The target was a bacterial SnoaL-like domain-containing protein.

Target sequence: MSAAETRRAMERWYDDMWSKKAFELVPEIAGPVYTRHEPNGTRAITAEEYRDQLLQFGPNLDVQELTYRLVVEDDMVTAIGRWKLNGAVQHWVQAFRVQNGKLVETWLSGIASDCEW

Starting binder sequence: SEEEEEQELLEEIFALLREIVKLAEEIKERIANSGDDDDEEDAEDEKRVSRLQYSMNKLLGYMMFNPDADLRRVLREFKAIKKELEKIKYK

Backbone model:
């Protein structure tokens, strides 16, 4: 799979899914299993389960000013991102594994919230 | 039922979330409209509001991504965040 295809999957994830809160797109972009490694632990979740979790919270999420930079190598992509969520600026570094054009695994880490890029 | 109680907790948490967002926006707008860029109290208030908003979002992330999240804890902490914002707004 090409780096261009990997980059396009990430652009759909941020530009279409998150920025527009188009959570119905999650099973098109990720899965069928989307393993999440978060500070609280690791869980294997289906893309449909993740979509449903995001839909439950969606009416209470105000996503603004989402910007990101991507570093892509083979089947891995690292995003360095920033958004204003519910009025608060947050920064993150998040890596993803992409297989067959879909996000199948992610590692989420935080960066200090009171810094600028 | 346990499902009904969980749904009621979620609805209460979401209502608090919306109140917290509104309070924080009102405080930041008041500070922005003051016209005094040198006010050290306003600068500290803005930092405090931003940290409370960040805490709100961290709790939201905890709840969104942890199916076993302690919703009563989230509710208690949202109430505390709201109370701190009210202290800033009404001082």
């Amino acid at each position: 799979m090409s780096a261009a295809e990997t980059r396009r999957a990430m652009e759909r994830w941020y530009d279409d899914m998150w920025s527009k809160k188009a959570f119905e797109l999650v099973p098109e972009i990720a899965g069928p299993v989307y393993t999440r490694h978060e500070p609280n632990g690791t869980r294997a979740i289906t893309a449909e389960e993740y979509r449903d979790q995001l839909l439950q919270f969606g009416p209470n999420l105000d996503v603004q000013e989402l910007t990101y930079r991507l570093v892509v190598e083979d089947d891995m992509v690292t995003a360095i991102g920033r958004w204003k969520l519910n009025g608060a600026v947050q920064h993150w570094v998040q890596a993803f594994r992409v297989q067959n054009g879909k996000l199948v695994e992610t590692w989420l880490s935080g960066i200090a919230s009171d810094c600028e890029w | 039922s346990e499902e009904e109680e969980e749904q009621e907790l979620l609805e209460e948490i979401f209502a608090l979330l919306r109140e917290i967002v509104k309070l924080a926006e009102e405080i930041k707008e008041r500070i922005a409209n003051s016209g005094d860029d040198d006010d050290e109290e306003d600068a500290e208030d803005e930092k405090r509001v931003s940290r409370l908003q960040y805490s709100m979002n961290k709790l939201l992330g905890y709840m969104m991504f942890n199916p076993d999240a302690d919703l009563r804890r989230v509710l208690r902490e949202f109430k505390a965040i709201k109370k701190e914002l009210e202290k800033i707004k009404y001082k």

All structures and all effects on binding described here were computed rather than measured.

## Variant 1

L10I+F14Y was predicted to bind worse than the starting design, the initial baseline. In binder helix 1, position 10 still grazed target Q56, and Y14 kept the phenylalanine's contacts with target F57 and N60. Binder F65 gained packing against target R43, but binder L60 lost target F57 and L61, which may explain the decline.

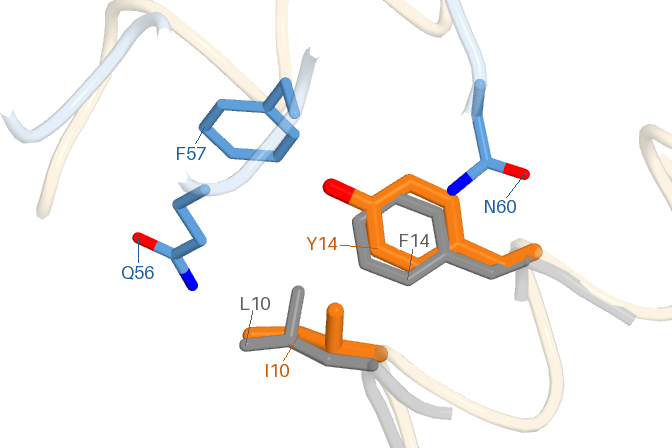
L10I+F14Y, with old side chains in gray, new ones in orange and target Q56, F57 and N60 in blue. Throughout, dashed lines are the polar contacts of just the one model drawn; the text counts only contacts that most of the models share.

## Variant 2

F14L+R18Q left predicted binding essentially unchanged. Leucine preserved the packing against target F57 and N60, while glutamine gave up the arginine's hydrogen bond to N60. That bond may have been dispensable, or offset by new contact between binder L10 and target F57.

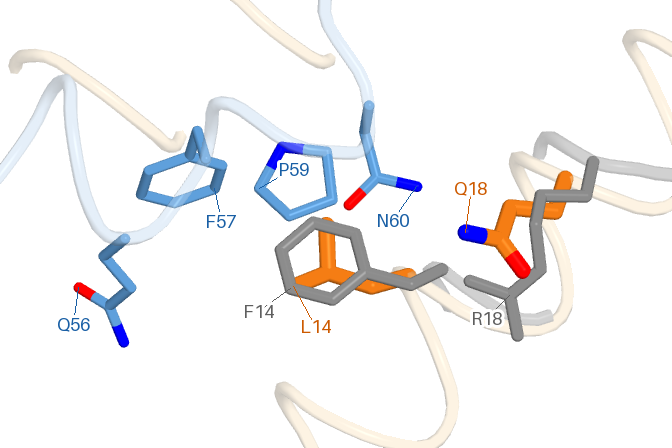
F14L+R18Q beside target Q56, F57, P59 and N60.

## Variant 3

Q53T+N57F was expected to reduce affinity sharply, and no reliable complex emerged. In baseline helix 2, Q53 lay against target A88, while N57 contacted target L85 and Q90 and hydrogen-bonded to the L85 backbone. A bulky phenyl ring cannot make that bond, although either replacement could have been responsible.

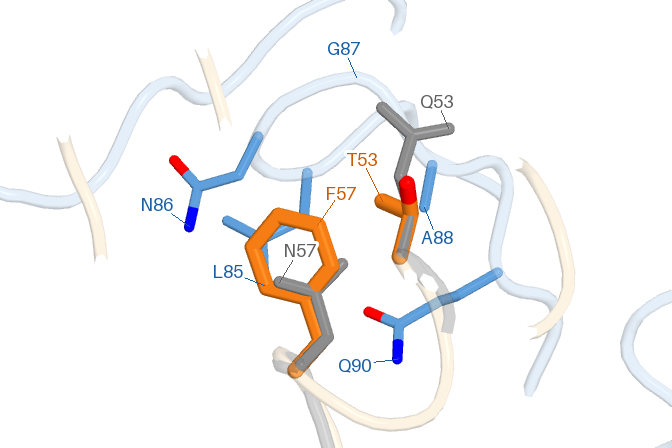
Q53T+N57F overlaid on the baseline pose, with target L85, N86, G87, A88 and Q90.

## Variant 4

The predicted effect of F14I+Q53N was strongly negative. The binder could not be placed with confidence, so its new contacts were unknown. Branching at position 14 may have disturbed packing against target F57 and N60, or the shorter amide at 53 may have fallen short of target A88.

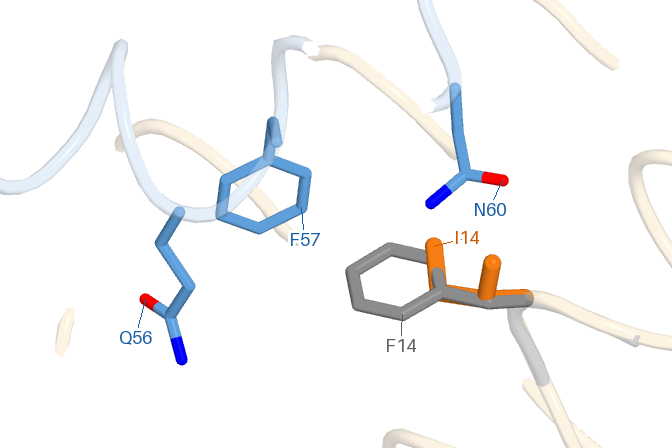
F14I overlaid on the baseline pose, near target Q56, F57 and N60.

## Variant 5

F14M+N57P was predicted to bind far worse, with no dependable binding geometry. Methionine removed the ring facing target F57 and N60, and proline removed the amide bonded to the target L85 backbone. Proline may also have distorted helix 2, but its effect was not isolated.

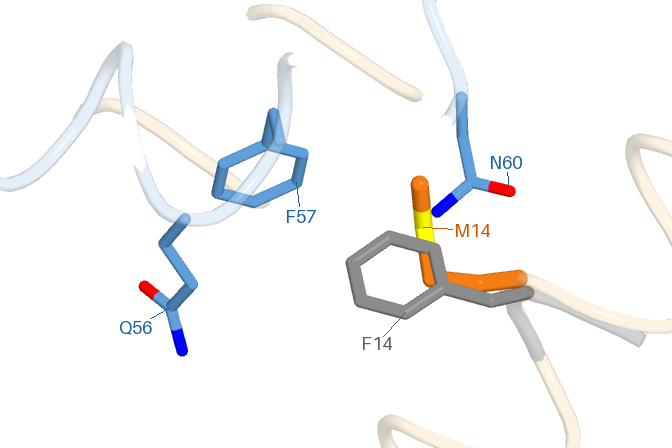
F14M superimposed on the baseline pose, with target Q56, F57 and N60.

## Variant 6

F65D improved predicted binding and became the baseline. At the end of helix 2, aspartate gave up the ring's packing against target Y50 and L54, but kept contact with target E38 and a backbone hydrogen bond to target R43. The binder's M64 backbone gained a hydrogen bond to target Q53, while binder K28 lost its bond to target G87. The positive charge of R43 may have favored aspartate despite the like charge of nearby E38.

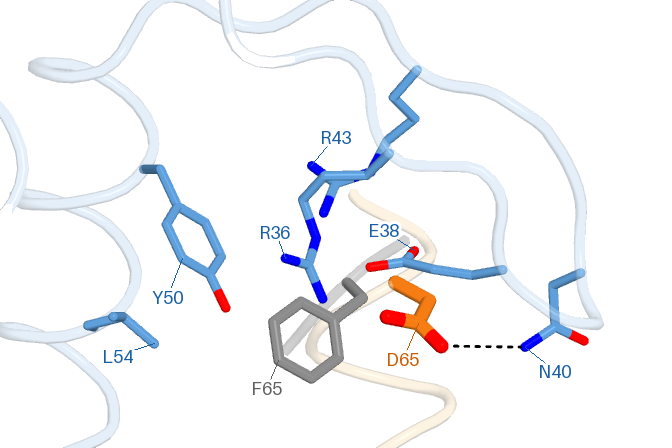
F65D among target R36, E38, N40, R43, Y50 and L54.

## Variant 7

L17K+Y54V was expected to enhance affinity and was carried forward. In helix 1, lysine kept the leucine's contact with target N60 and reached target N86, adding packing and a hydrogen bond. In helix 2, valine retained the tyrosine's contact with target S113 and added target Q90.

Binder Q53 and M56 also engaged target N86, and binder K28 regained its bond to the target G87 backbone. Binder R18, V21 and L60 lost interactions with target N60, N86 and F57, respectively. A better fit around the polar N86 loop plausibly contributed, though neither replacement could be credited alone.

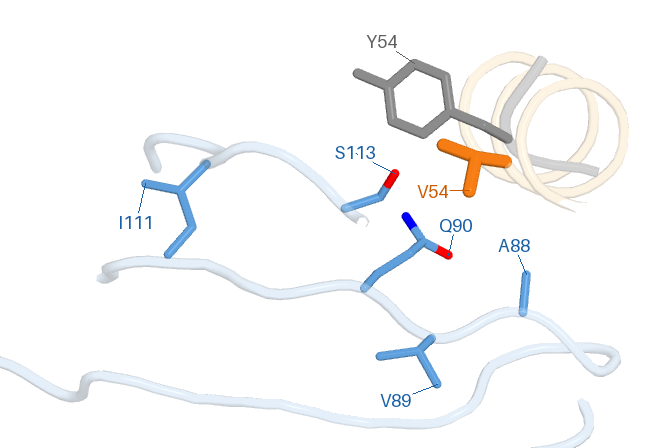
Y54V with target A88, V89, Q90, I111 and S113.

## Variant 8

G61F+F78Y was predicted to bind better, and both replacements entered the baseline. Glycine in helix 2 had made no stable contact, whereas F61 nestled against target W18, L61, W83 and L85. Position 78, in helix 3, made no lasting contact before or after. Binder L60 gained packing against target F57 and N60, and binder K17 bonded to the N60 backbone, while binder Q53 lost its bond to target N86. Filling a hydrophobic pocket was the likeliest explanation, although G61F was not tested alone.

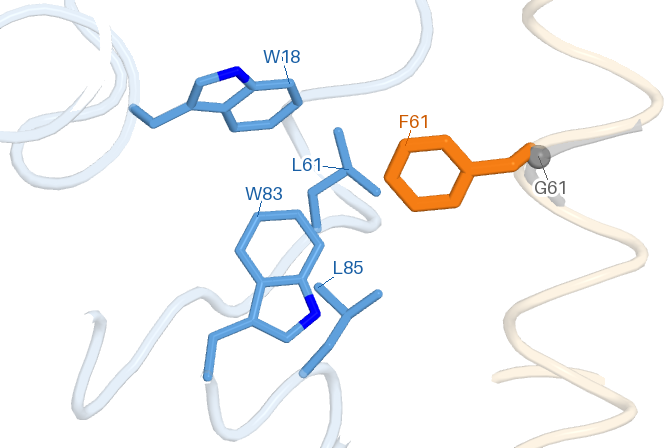
G61F with target W18, L61, W83 and L85.

## Variant 9

The predicted effect of L10K+M63V was neutral, so the baseline was kept. Position 10 still only brushed target Q56, and valine in helix 2 met target F57 as methionine had, suggesting that a smaller hydrophobic group sufficed. Binder Q53 regained its bond to the target N86 backbone without evident benefit.

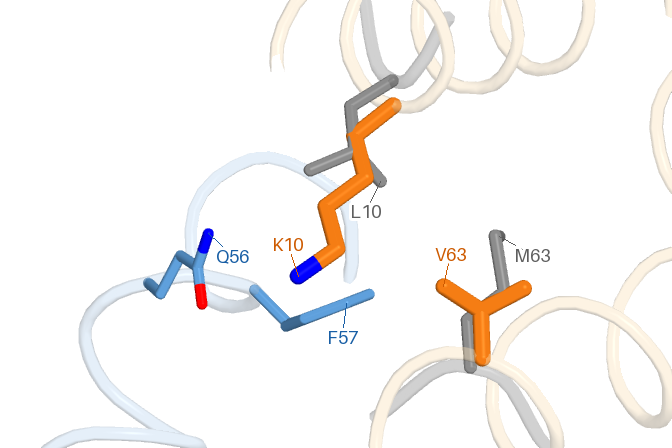
L10K+M63V beside target Q56 and F57.

## Variant 10

Predicted binding was reduced by L10I+K17E. Position 10 remained marginal to target Q56. Glutamate hydrogen-bonded to target N60 but lost the lysine's bond to that residue's backbone and its interactions with target N86. Target N60 also gained a bond from the binder's F14 backbone and lost contact with binder L60. Breaking the bridge between the two target loops was a plausible cause, but L10I, also present in variant 1, could not be excluded.

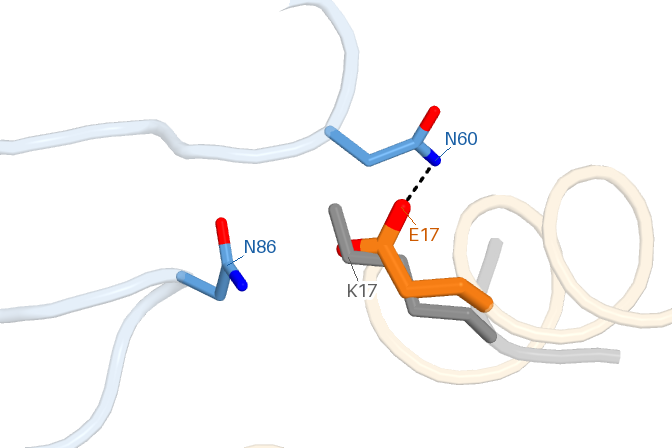
K17E with target N60 and N86.

## Variant 11

L10K+Y62F was predicted to bind about as well as the baseline. Lysine stayed at the fringe of target Q56. Removing the hydroxyl at position 62 turned a glancing contact with target N40 into packing, apparently too little to matter.

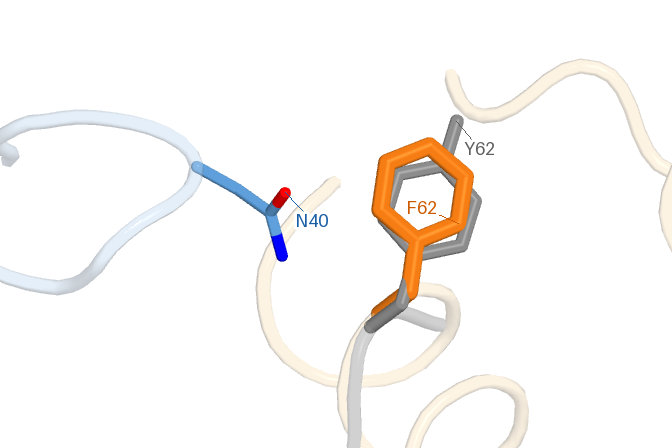
Y62F next to target N40.

## Variant 12

L10K+S50Q had no appreciable effect on predicted affinity. Position 10 again skimmed target Q56. In helix 2, glutamine hydrogen-bonded to the target V89 backbone, where serine had lacked a stable contact. The cost of ordering and desolvating a flexible side chain may have cancelled the gain.

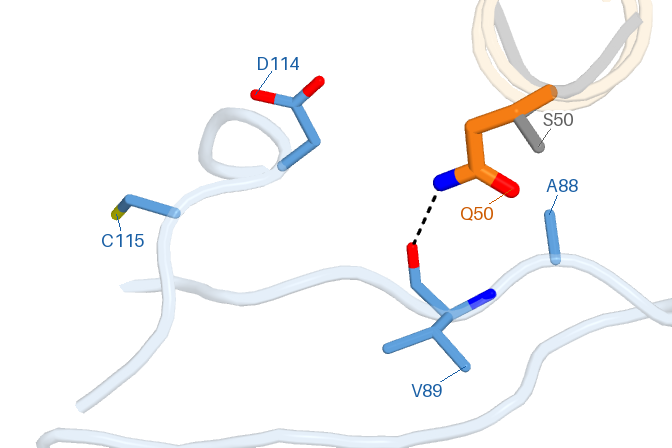
S50Q with target A88, V89, D114 and C115.

## Variant 13

With S50E+K58I, predicted binding stayed about level. Unlike serine, glutamate rested against target A88, while neither residue at position 58 engaged the target consistently. Binder Q53 recovered its bond to the target N86 backbone, but these additions seemed to contribute little.

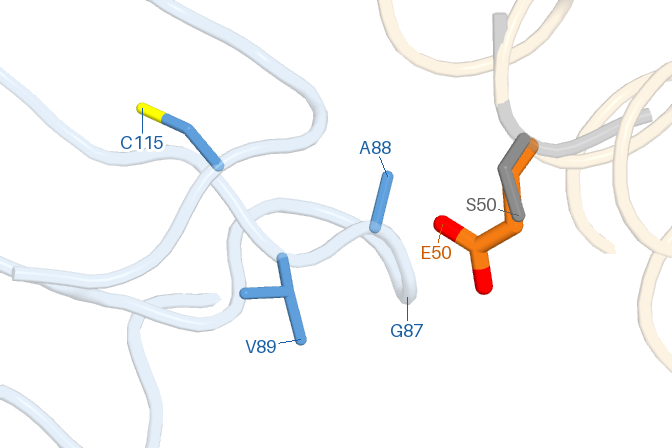
S50E near target G87, A88, V89 and C115.

## Variant 14

K58R+N66H was expected to leave affinity much the same. Arginine, like lysine, found no steady partner. In the loop after helix 2, histidine leaned on target N40, whereas asparagine had only grazed target N40 and R43. Extra packing at N40 again appeared to offer little.

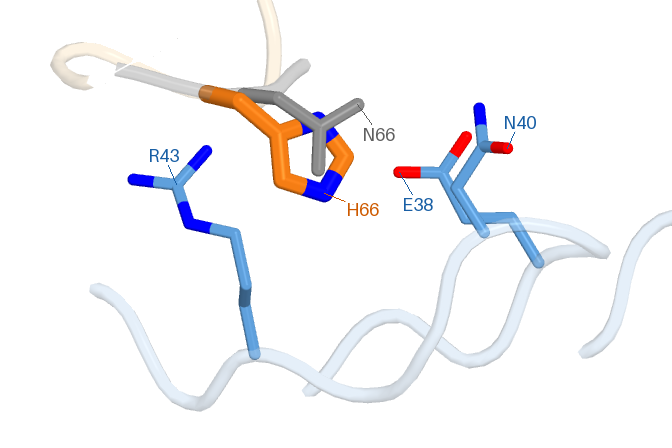
N66H beside target E38, N40 and R43.

## Variant 15

L10K alone had a neutral predicted effect. Both side chains scarcely reached target Q56, consistent with a peripheral position where a charge could remain solvated.

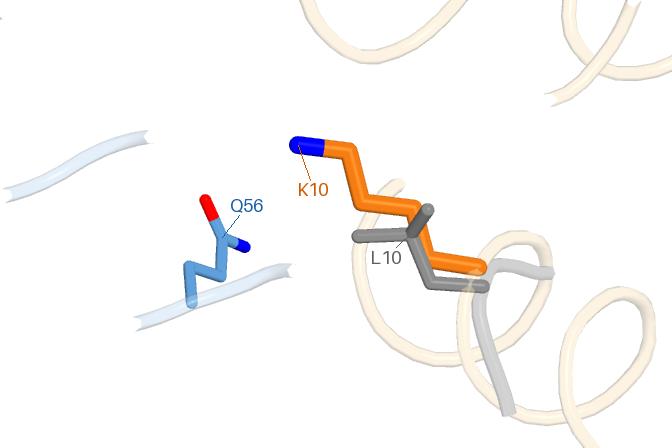
L10K next to target Q56.

## Variant 16

Predicted binding was effectively unchanged by S50Q+K58D, and the baseline was retained. Glutamine again bonded to the target V89 backbone, and aspartate brought position 58 into light contact with target Q90. Binder L60 lost packing against target F57 and N60, so small gains and losses may have balanced.

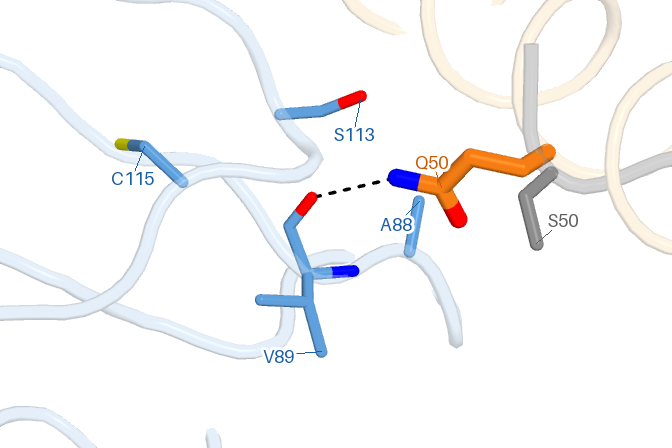
S50Q with target A88, V89, S113 and C115.

## Final design and target preferences

The best design was variant 8, which carried L17K+Y54V+G61F+F65D+F78Y. It was predicted to bind far better than the starting design, and its interface was modelled with confidence.

Final binder sequence: SEEEEEQELLEEIFALKREIVKLAEEIKERIANSGDDDDEEDAEDEKRVSRLQVSMNKLLFYMMDNPDADLRRVLREYKAIKKELEKIKYK

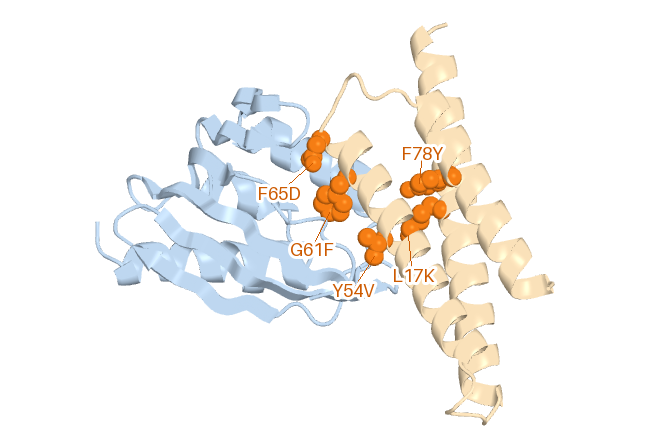
The final complex, with the target in pale blue, the binder in pale orange and side chains that differ from the start as orange spheres.

The predictions favored a hydrophobic center on binder helix 2, with an aromatic ring at 61 against target W18, L61, W83 and L85. Nonpolar binder residues at 14, 60, 63 and 64 covered target F57, and leucine at 14 and valine at 63 were tolerated in paired replacements.

Around this center, they favored polar groups matched to the target's loops and strands. Binder K17 bridged target N60 and N86, binder N57 hydrogen-bonded to target L85, N86 and Q90, and binder K28 reached the target G87 backbone. Binder D65 formed a salt bridge with target R43 in the final model, while binder Q53 and V54 lay against target A88 and Q90, respectively.

Added contacts at binder positions 50, 62 and 66 brought no clear predicted benefit. The predictions argued most strongly against phenylalanine or proline at binder position 57 and shorter side chains at 53, and also against glutamate at 17, isoleucine at 10, and tyrosine, isoleucine or methionine at 14. Each was examined only in pairs, so its individual cost remained uncertain.